The target is the REDY-like protein HapK from Pseudomonadota.

Target sequence: MARQVLLLTYTPRSDVDLDAYHSWLREVDNPFFNGRPAVHRYVNYRVTGAVLGSERFTHFDLLEIEGSGGAGAVFGDPEIARFARDWVRLWGADPDPDSPDQSVNYHVLECEAVAWPVR

Starting minibinder sequence: SRPATEEEKGLLFILININAVNYEENGGKFGKSDKKIVKKVMKVLNLSEEEAEALLKKQYEEIIEEDKKQ

In silico complex, binder last:
Amino acid sequence: MARQVLLLTYTPRSDVDLDAYHSWLREVDNPFFNGRPAVHRYVNYRVTGAVLGSERFTHFDLLEIEGSGGAGAVFGDPEIARFARDWVRLWGADPDPDSPDQSVNYHVLECEAVAWPVR
Amino acid sequence: SRPATEEEKGLLFILININAVNYEENGGKFGKSDKKIVKKVMKVLNLSEEEAEALLKKQYEEIIEEDKKQ
Repeated sequence: MARQVLLLTYTPRSDVDLDAYHSWLREVDNPFFNGRPAVHRYVNYRVTGAVLGSERFTHFDLLEIEGSGGAGAVFGDPEIARFARDWVRLWGADPDPDSPDQSVNYHVLECEAVAWPVR
Repeated sequence: SRPATEEEKGLLFILININAVNYEENGGKFGKSDKKIVKKVMKVLNLSEEEAEALLKKQYEEIIEEDKKQ
């Protein structure tokens, strides 16, 4: 069955204690999403450097959603919306440097697998 | 124009909810990002600019008020 993949890229607010943020990811964020029935797998990543190119964000998440619901089924959930508002308040309020009166530089990208191991 | 899909509505819903926080922090005023969101509301819900602005403001205020009850 086809699985929806979301790539979430972001940079926490510049005054954030990263150890505190990573502890929150381990203890709150990751268990919250992985506990949801629609979520197949959710992994949080920190970008540690650029082998080639430039770093456009410091973190990203891969969110794999089970079944045909896609991003709409996950992000239309009021409980997830409340969780997202909490994230913005706690961690993610730096303005976009290209638009300083905007919210966080936070992107949600819908993805599909183009190629997959046949095994 | 065609009706919005459930996916489009869900993505609009989370977009509104995230930006309600910034609206609140901006003193209850639209900023530049809200102009982009108004255009998204217009397209997804087939609304005029005036209707979309009114709906977005109403949604932001409801979300903010709901968070105060927590």

All structures and effects described here are computed, not measured, and real binding may differ.

Is binding gained or reduced with F13->M + I63->V?

Prediction: Reduced, so the starting design remains the reference, the best binder so far. Binder F13, in helix 1, lies against target G76, P78 and A81, whereas methionine only grazes target F75. In helix 3, V63 meets target R85 just as isoleucine does. The missing aromatic ring is the likelier cause, though the substitutions are not tested separately.

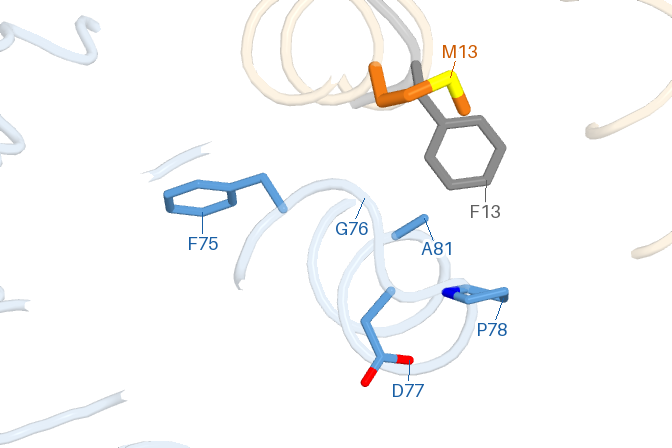
F13->M beside target F75, G76, P78 and A81, with the old side chain gray, the new one orange and target residues blue. The close-ups each come from a single predicted structure, whose polar contacts are dashed; the text follows the consensus of the predictions, so the two can differ.

Is the interaction with the target likely to be reinforced by I14->A + S33->D + K36->Y?

Prediction: No, likely undermined. Alanine at binder position 14 still reaches target F75 but not A81, and neighboring binder F13 loses its packing. In helix 2, D33 gives up serine's contact with target Q102, while position 36 has no lasting contact either way. A smaller side chain at 14 may leave helix 1 poorly seated.

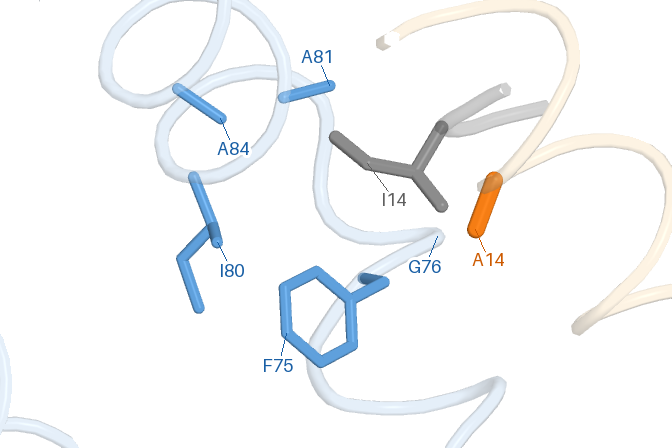
I14->A near target F75, I80, A81 and A84.

Is the effect of S33->G + D67->N on affinity positive, negative, or null?

Prediction: Strongly negative. In the reference, S33 touches target Q102, and D67 in helix 3 forms salt bridges with target R82, R85 and R89. The mutant cannot be placed reliably on the target, so its contacts are unknown. Removing the charge that faces these arginines is a plausible cause, and glycine may also loosen helix 2.

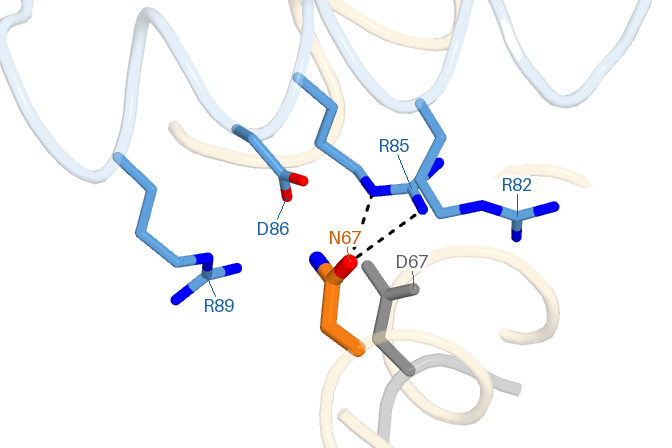
D67->N with target R82, R85, D86 and R89.

Is binding gained or reduced with K32->M + S33->D?

Prediction: Neither; it's essentially unchanged, and the reference stays. Binder position 32 does not engage the target with either side chain. D33 trades contact with target Q102 for a faint one with V104, and binder N22 stops packing against target S103. These small contacts seem to contribute little.

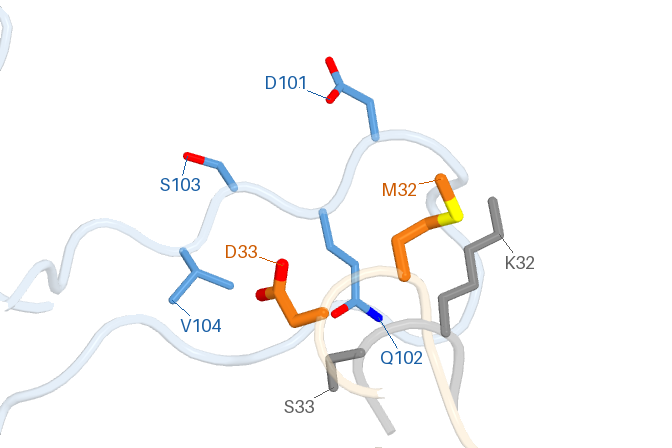
K32->M + S33->D beside target D101, Q102, S103 and V104.

Is the interaction likely to be reinforced by E7->Q + I14->V?

Prediction: No, likely undermined. Binder Q7 removes a negative charge near target E110, hydrogen bonds to target Q4 and E110, and rests on A71. However, binder V14 no longer reaches target A81, and binder N19 and N22 lose contacts with target S103. These losses apparently outweigh an attractive local change.

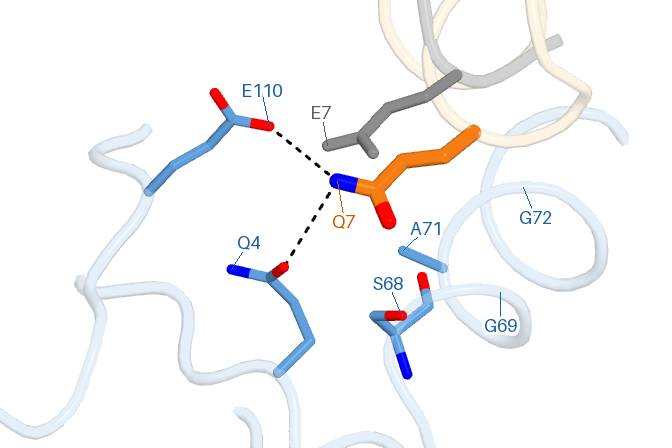
E7->Q among target Q4, A71, G72 and E110.

Is the effect of L11->N + I14->G + N19->Q on affinity positive, negative, or null?

Prediction: Negative. Binder N11 exchanges leucine's packing against target A71 for a hydrogen bond to the G72 backbone. Binder G14 hardly reaches target F75, and Q19 loses the hydrogen bond to target S103. The binder shifts and its F13 comes unseated, suggesting that helix 1 needs its nonpolar face to stay in place.

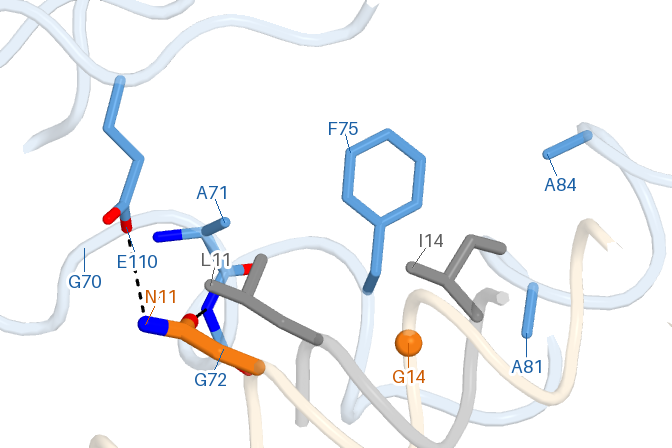
L11->N + I14->G facing target A71, G72, F75 and A81.

Is binding gained or reduced with E6->F + N22->Q?

Prediction: Neither; it's about the same, and these substitutions are not kept. Binder F6 covers target G72 and A73, where glutamate only skims G72. Binder Q22 moves its hydrogen bond from target S103 to the A93 backbone and lies against A93, S103 and V104. The contacts do not explain why this added packing brings no benefit.

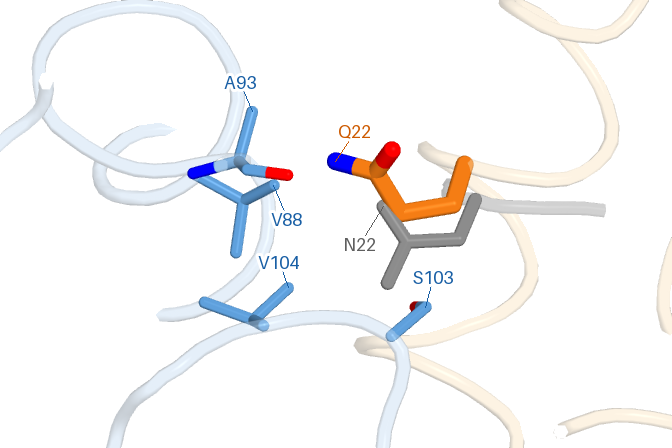
N22->Q with target V88, A93, S103 and V104.

Is the interaction likely to be reinforced by N17->Q + K32->E?

Prediction: No, likely undermined. Binder Q17 keeps the hydrogen bond to target R85 and the contact with A81, but no longer packs against R85. Binder F13 also loses its seat, while position 32 remains unengaged. The longer amide may fit less neatly between the helices.

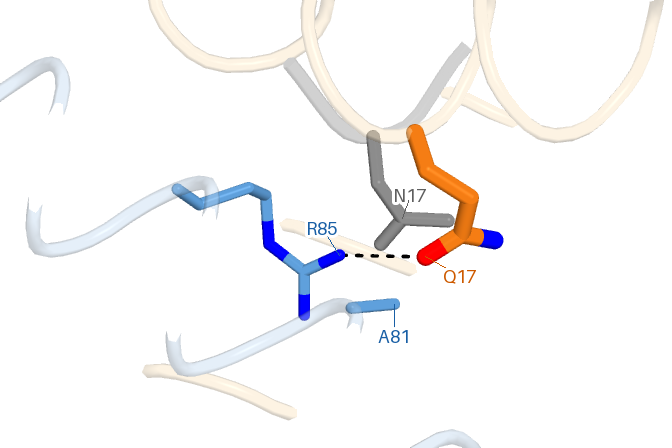
N17->Q next to target A81 and R85.

Is the effect of N22->P + E25->R on affinity positive, negative, or null?

Prediction: Positive, and this mutant becomes the reference. Binder E25 has no stable partner, but R25 forms a salt bridge with target D94 and a hydrogen bond to the R89 backbone. Binder P22 only brushes target P95 and V104, and the hydrogen bonds from positions 19 and 22 to target S103 disappear. Binder E7 gains bonds to the target backbone at A71 and G72. Arginine's reach and charge plausibly suit the acidic loop, although proline may share the credit.

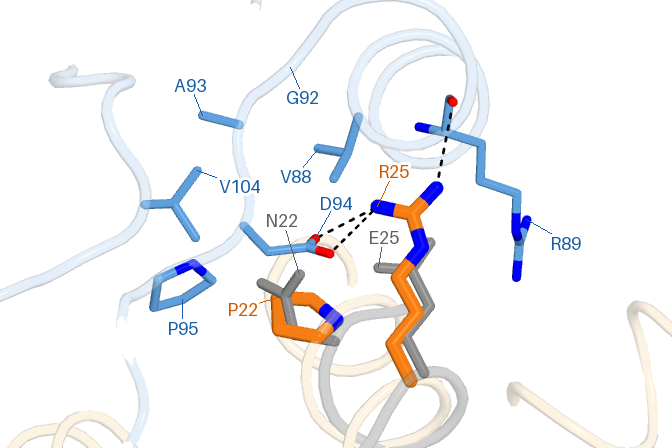
N22->P + E25->R near target R89, D94, P95 and V104.

Is binding gained or reduced with I14->V + E24->Q?

Prediction: Reduced. Binder V14 retains contact with target F75 and A81 this time, but neutral Q24 loses the salt bridge to target R89. Binder E7, L11 and F13 also give up some contacts. Both the lost charge and the smaller side chain could contribute.

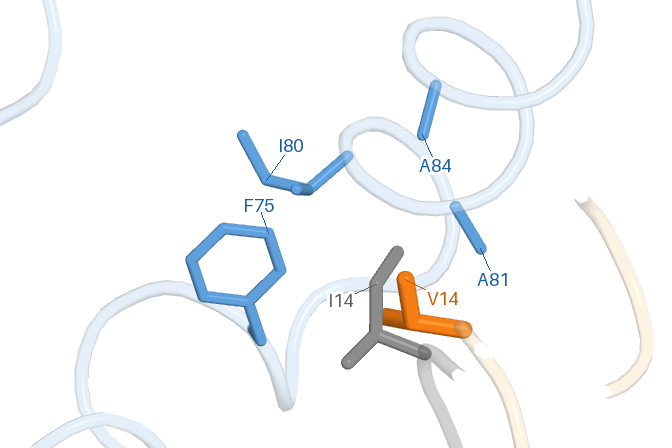
I14->V opposite target F75, I80, A81 and A84.

Is the interaction likely to be reinforced by L11->M + F13->V + D67->K?

Prediction: No, likely severely undermined. Binder K67 replaces salt bridges to target R85 and R89 with a positive charge beside R89. Binder V13 loses nearly all the ring's packing, and M11 keeps target F75 but not A71 or G72. A new salt bridge from binder E66 to target R85 seems unable to offset the repulsion and thinner packing.

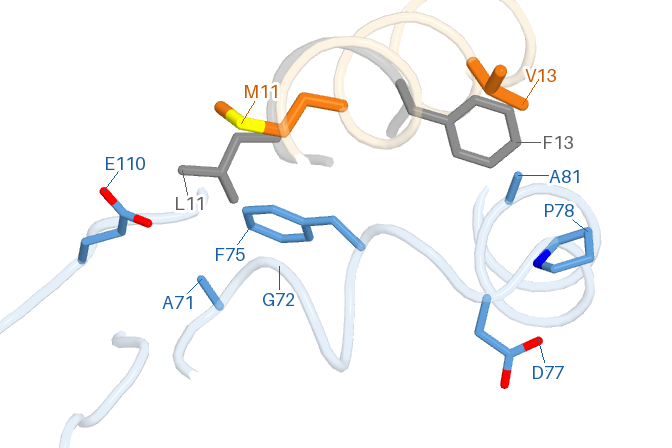
L11->M + F13->V along target A71, G72, F75, P78 and A81.

Is the effect of I14->F + Y60->F on affinity positive, negative, or null?

Prediction: Positive, and both substitutions join the reference. Binder F14 sits against target F75 and A84, where isoleucine meets F75 and A81, and binder I18 now reaches target V88. A larger aromatic side chain probably fills this nonpolar patch better. Binder position 60 has no lasting target contact, though an effect on the binder's own fold is possible.

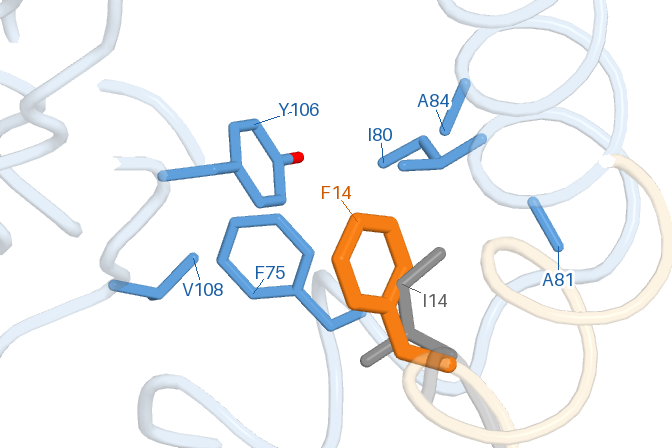
I14->F among target F75, A81, A84 and Y106.

Is binding gained or reduced with Y23->E + R25->H + Q70->F?

Prediction: Greatly reduced. In the reference, R25 hydrogen bonds to the target backbone at V88 and R89, despite lying near positively charged target R13. Histidine loses those bonds and leans on R13. Binder F70 picks up target R89, and position 23 stays unengaged. The binder shifts and its F13 leaves target G76 and P78, perhaps because the arginine anchor is gone.

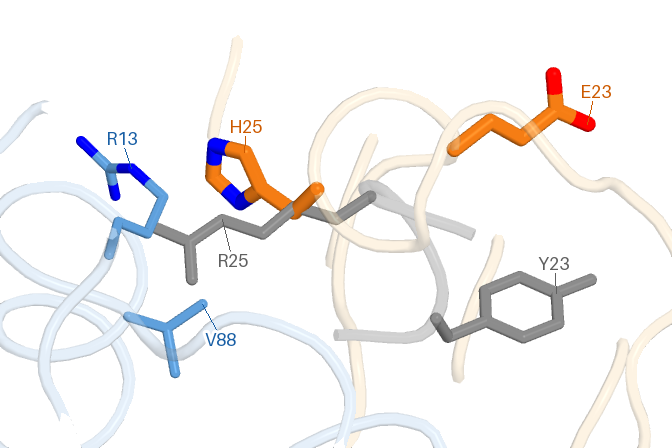
Y23->E + R25->H near target R13 and V88, with the old binder overlaid on the new pose.

Is the interaction likely to be reinforced by G10->K + D34->S + L55->Y?

Prediction: Yes, likely reinforced, making this mutant the reference. Binder K10 lies across target G72 and G76, which glycine scarcely reaches, and binder E7 bonds to the target backbone at A71 and G72. Glycines leave a helix surface exposed, and lysine's long aliphatic stem may cover it well. Binder positions 34 and 55 hold no target contact before or after, so any contribution from them is probably indirect.

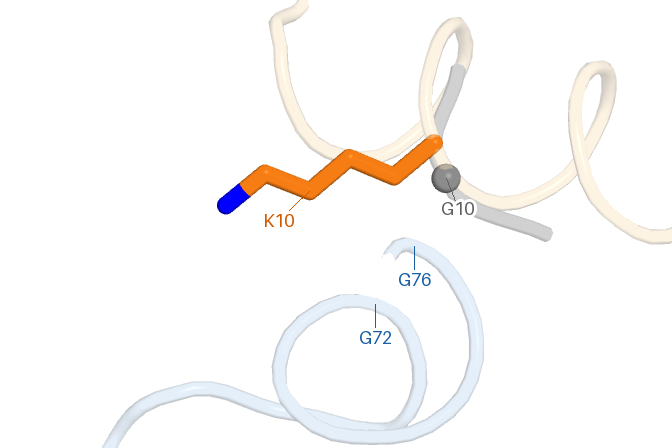
G10->K beside target G72 and G76.

Is the effect of L11->V + F13->W + G31->I on affinity positive, negative, or null?

Prediction: Negative. Binder W13 keeps phenylalanine's contacts and adds target F75 and D77, while I31, in a binder loop, gains target P95. Binder V11 moves from target A71 to F75, and binder F14 loses target Y106. The larger ring might disturb its neighbor, but the contacts offer no clear explanation.

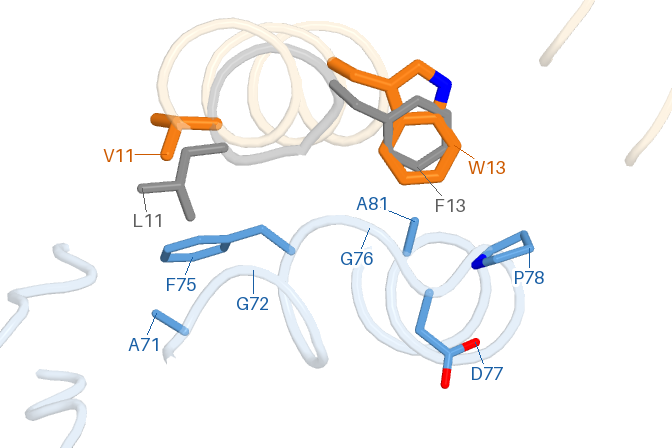
L11->V + F13->W with target A71, F75, G76, D77, P78 and A81.

Is binding gained or reduced with S33->H + D67->N?

Prediction: Sharply reduced. Binder N67 offers only a hydrogen bond to target R85 in place of salt bridges to R85 and R89. Binder H33 meets target P95 and S103 instead of P100, and contacts along helix 1 rearrange. Another large loss accompanying removal of D67 points to its charge, though that substitution never appears alone.

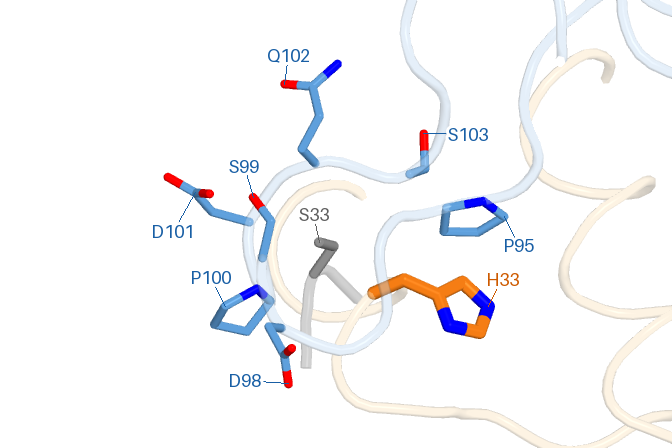
S33->H by the target stretch containing P95, P100 and S103.

Is the interaction likely to be reinforced by F13->M + V21->F + R25->W?

Prediction: No, likely badly undermined. Binder M13 loses hold of the target, and F21 keeps target R85 and R89 but not V88. Binder W25 spreads over target R89, A93, D94 and P95 without arginine's backbone hydrogen bonds or its salt bridge to D94. Bulk appears a poor replacement for those polar links, and losing the ring at 13 probably adds to the cost.

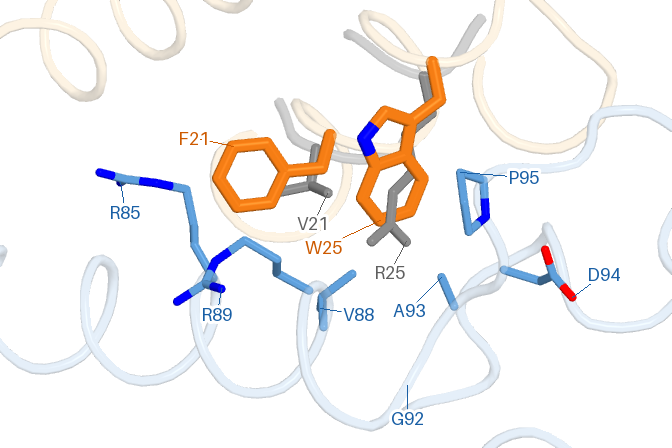
V21->F + R25->W near target R85, V88, R89, D94 and P95.

Is the effect of K10->G + Q59->K on affinity positive, negative, or null?

Prediction: Negative. Restoring glycine at binder position 10 leaves only glancing contact with target G72, F75 and G76. Binder E7 loses its bonds to the target backbone, and I18 parts from target V88. Since binder position 59 is unengaged in both forms, this supports a role for K10 in the earlier gain.

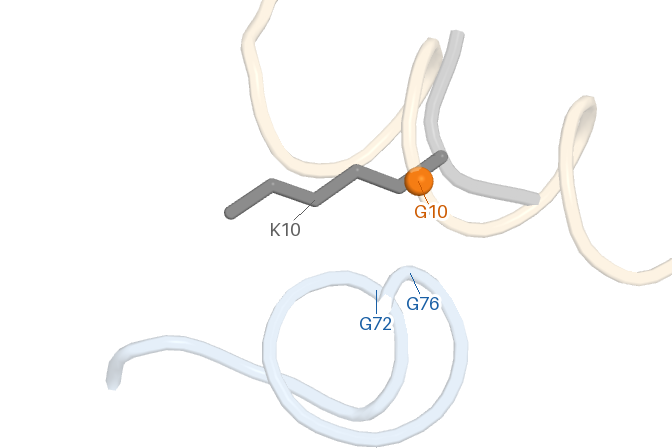
K10->G opposite target G72 and G76.

Is binding gained or reduced with F14->V + N19->E?

Prediction: Greatly reduced. In the reference, F14 spans target F75, A81, A84 and Y106, whereas valine reaches only F75. Binder K10 and F13 lose some packing too. Binder E19 adds hydrogen bonds to target S103, but these apparently cannot make up for an underfilled nonpolar patch.

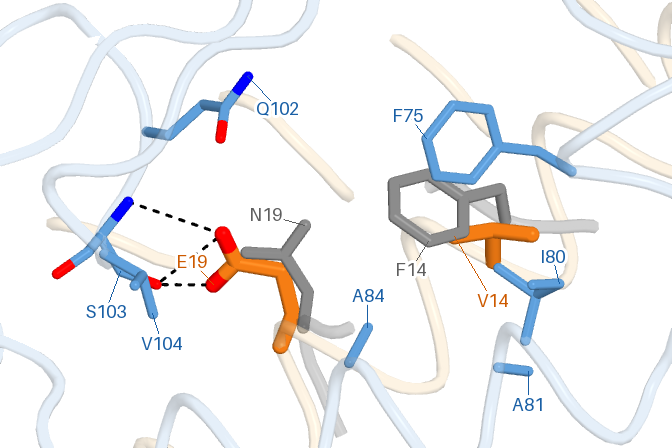
F14->V + N19->E with target F75, A81, A84 and S103.

The best design overall carries G10->K + I14->F + N22->P + E25->R + D34->S + L55->Y + Y60->F. It is predicted to bind far better than the starting design, and its interface is modelled with confidence.

Final sequence: SRPATEEEKKLLFFLININAVPYERNGGKFGKSSKKIVKKVMKVLNLSEEEAEAYLKKQFEEIIEEDKKQ

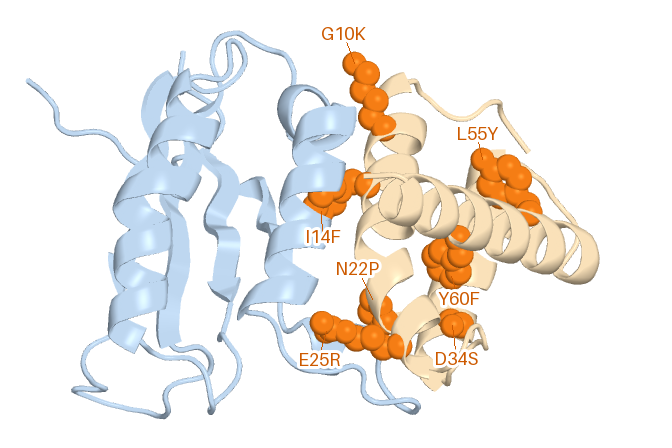
The final complex, with the target pale blue, the binder pale orange and side chains that differ from the start shown as orange spheres.

The predictions favor a binder that lays a closely fitting, largely nonpolar face of helix 1 along HapK. Phenylalanine suits binder position 14, against target F75, A81, A84 and Y106, and position 13, over target G76, P78 and A81. A long side chain such as lysine at 10 covers target G72 and G76. Binder L11, I18, V21 and P22 extend the packing, while the short amide of N17 hydrogen bonds to target R85.

Around this face, the predictions favor complementary charges: acidic binder residues at 24 and 67 for target R89 and, from 67, R85, and arginine at 25 for target D94 and the backbone of V88 and R89. Because substitutions come in groups, these individual roles are inferred. The predictions argue against shrinking position 14, replacing F13 even with a larger ring, trading away R25, or neutralizing or reversing the charge at 67. Extra contacts at the rim are not expected to compensate for those losses.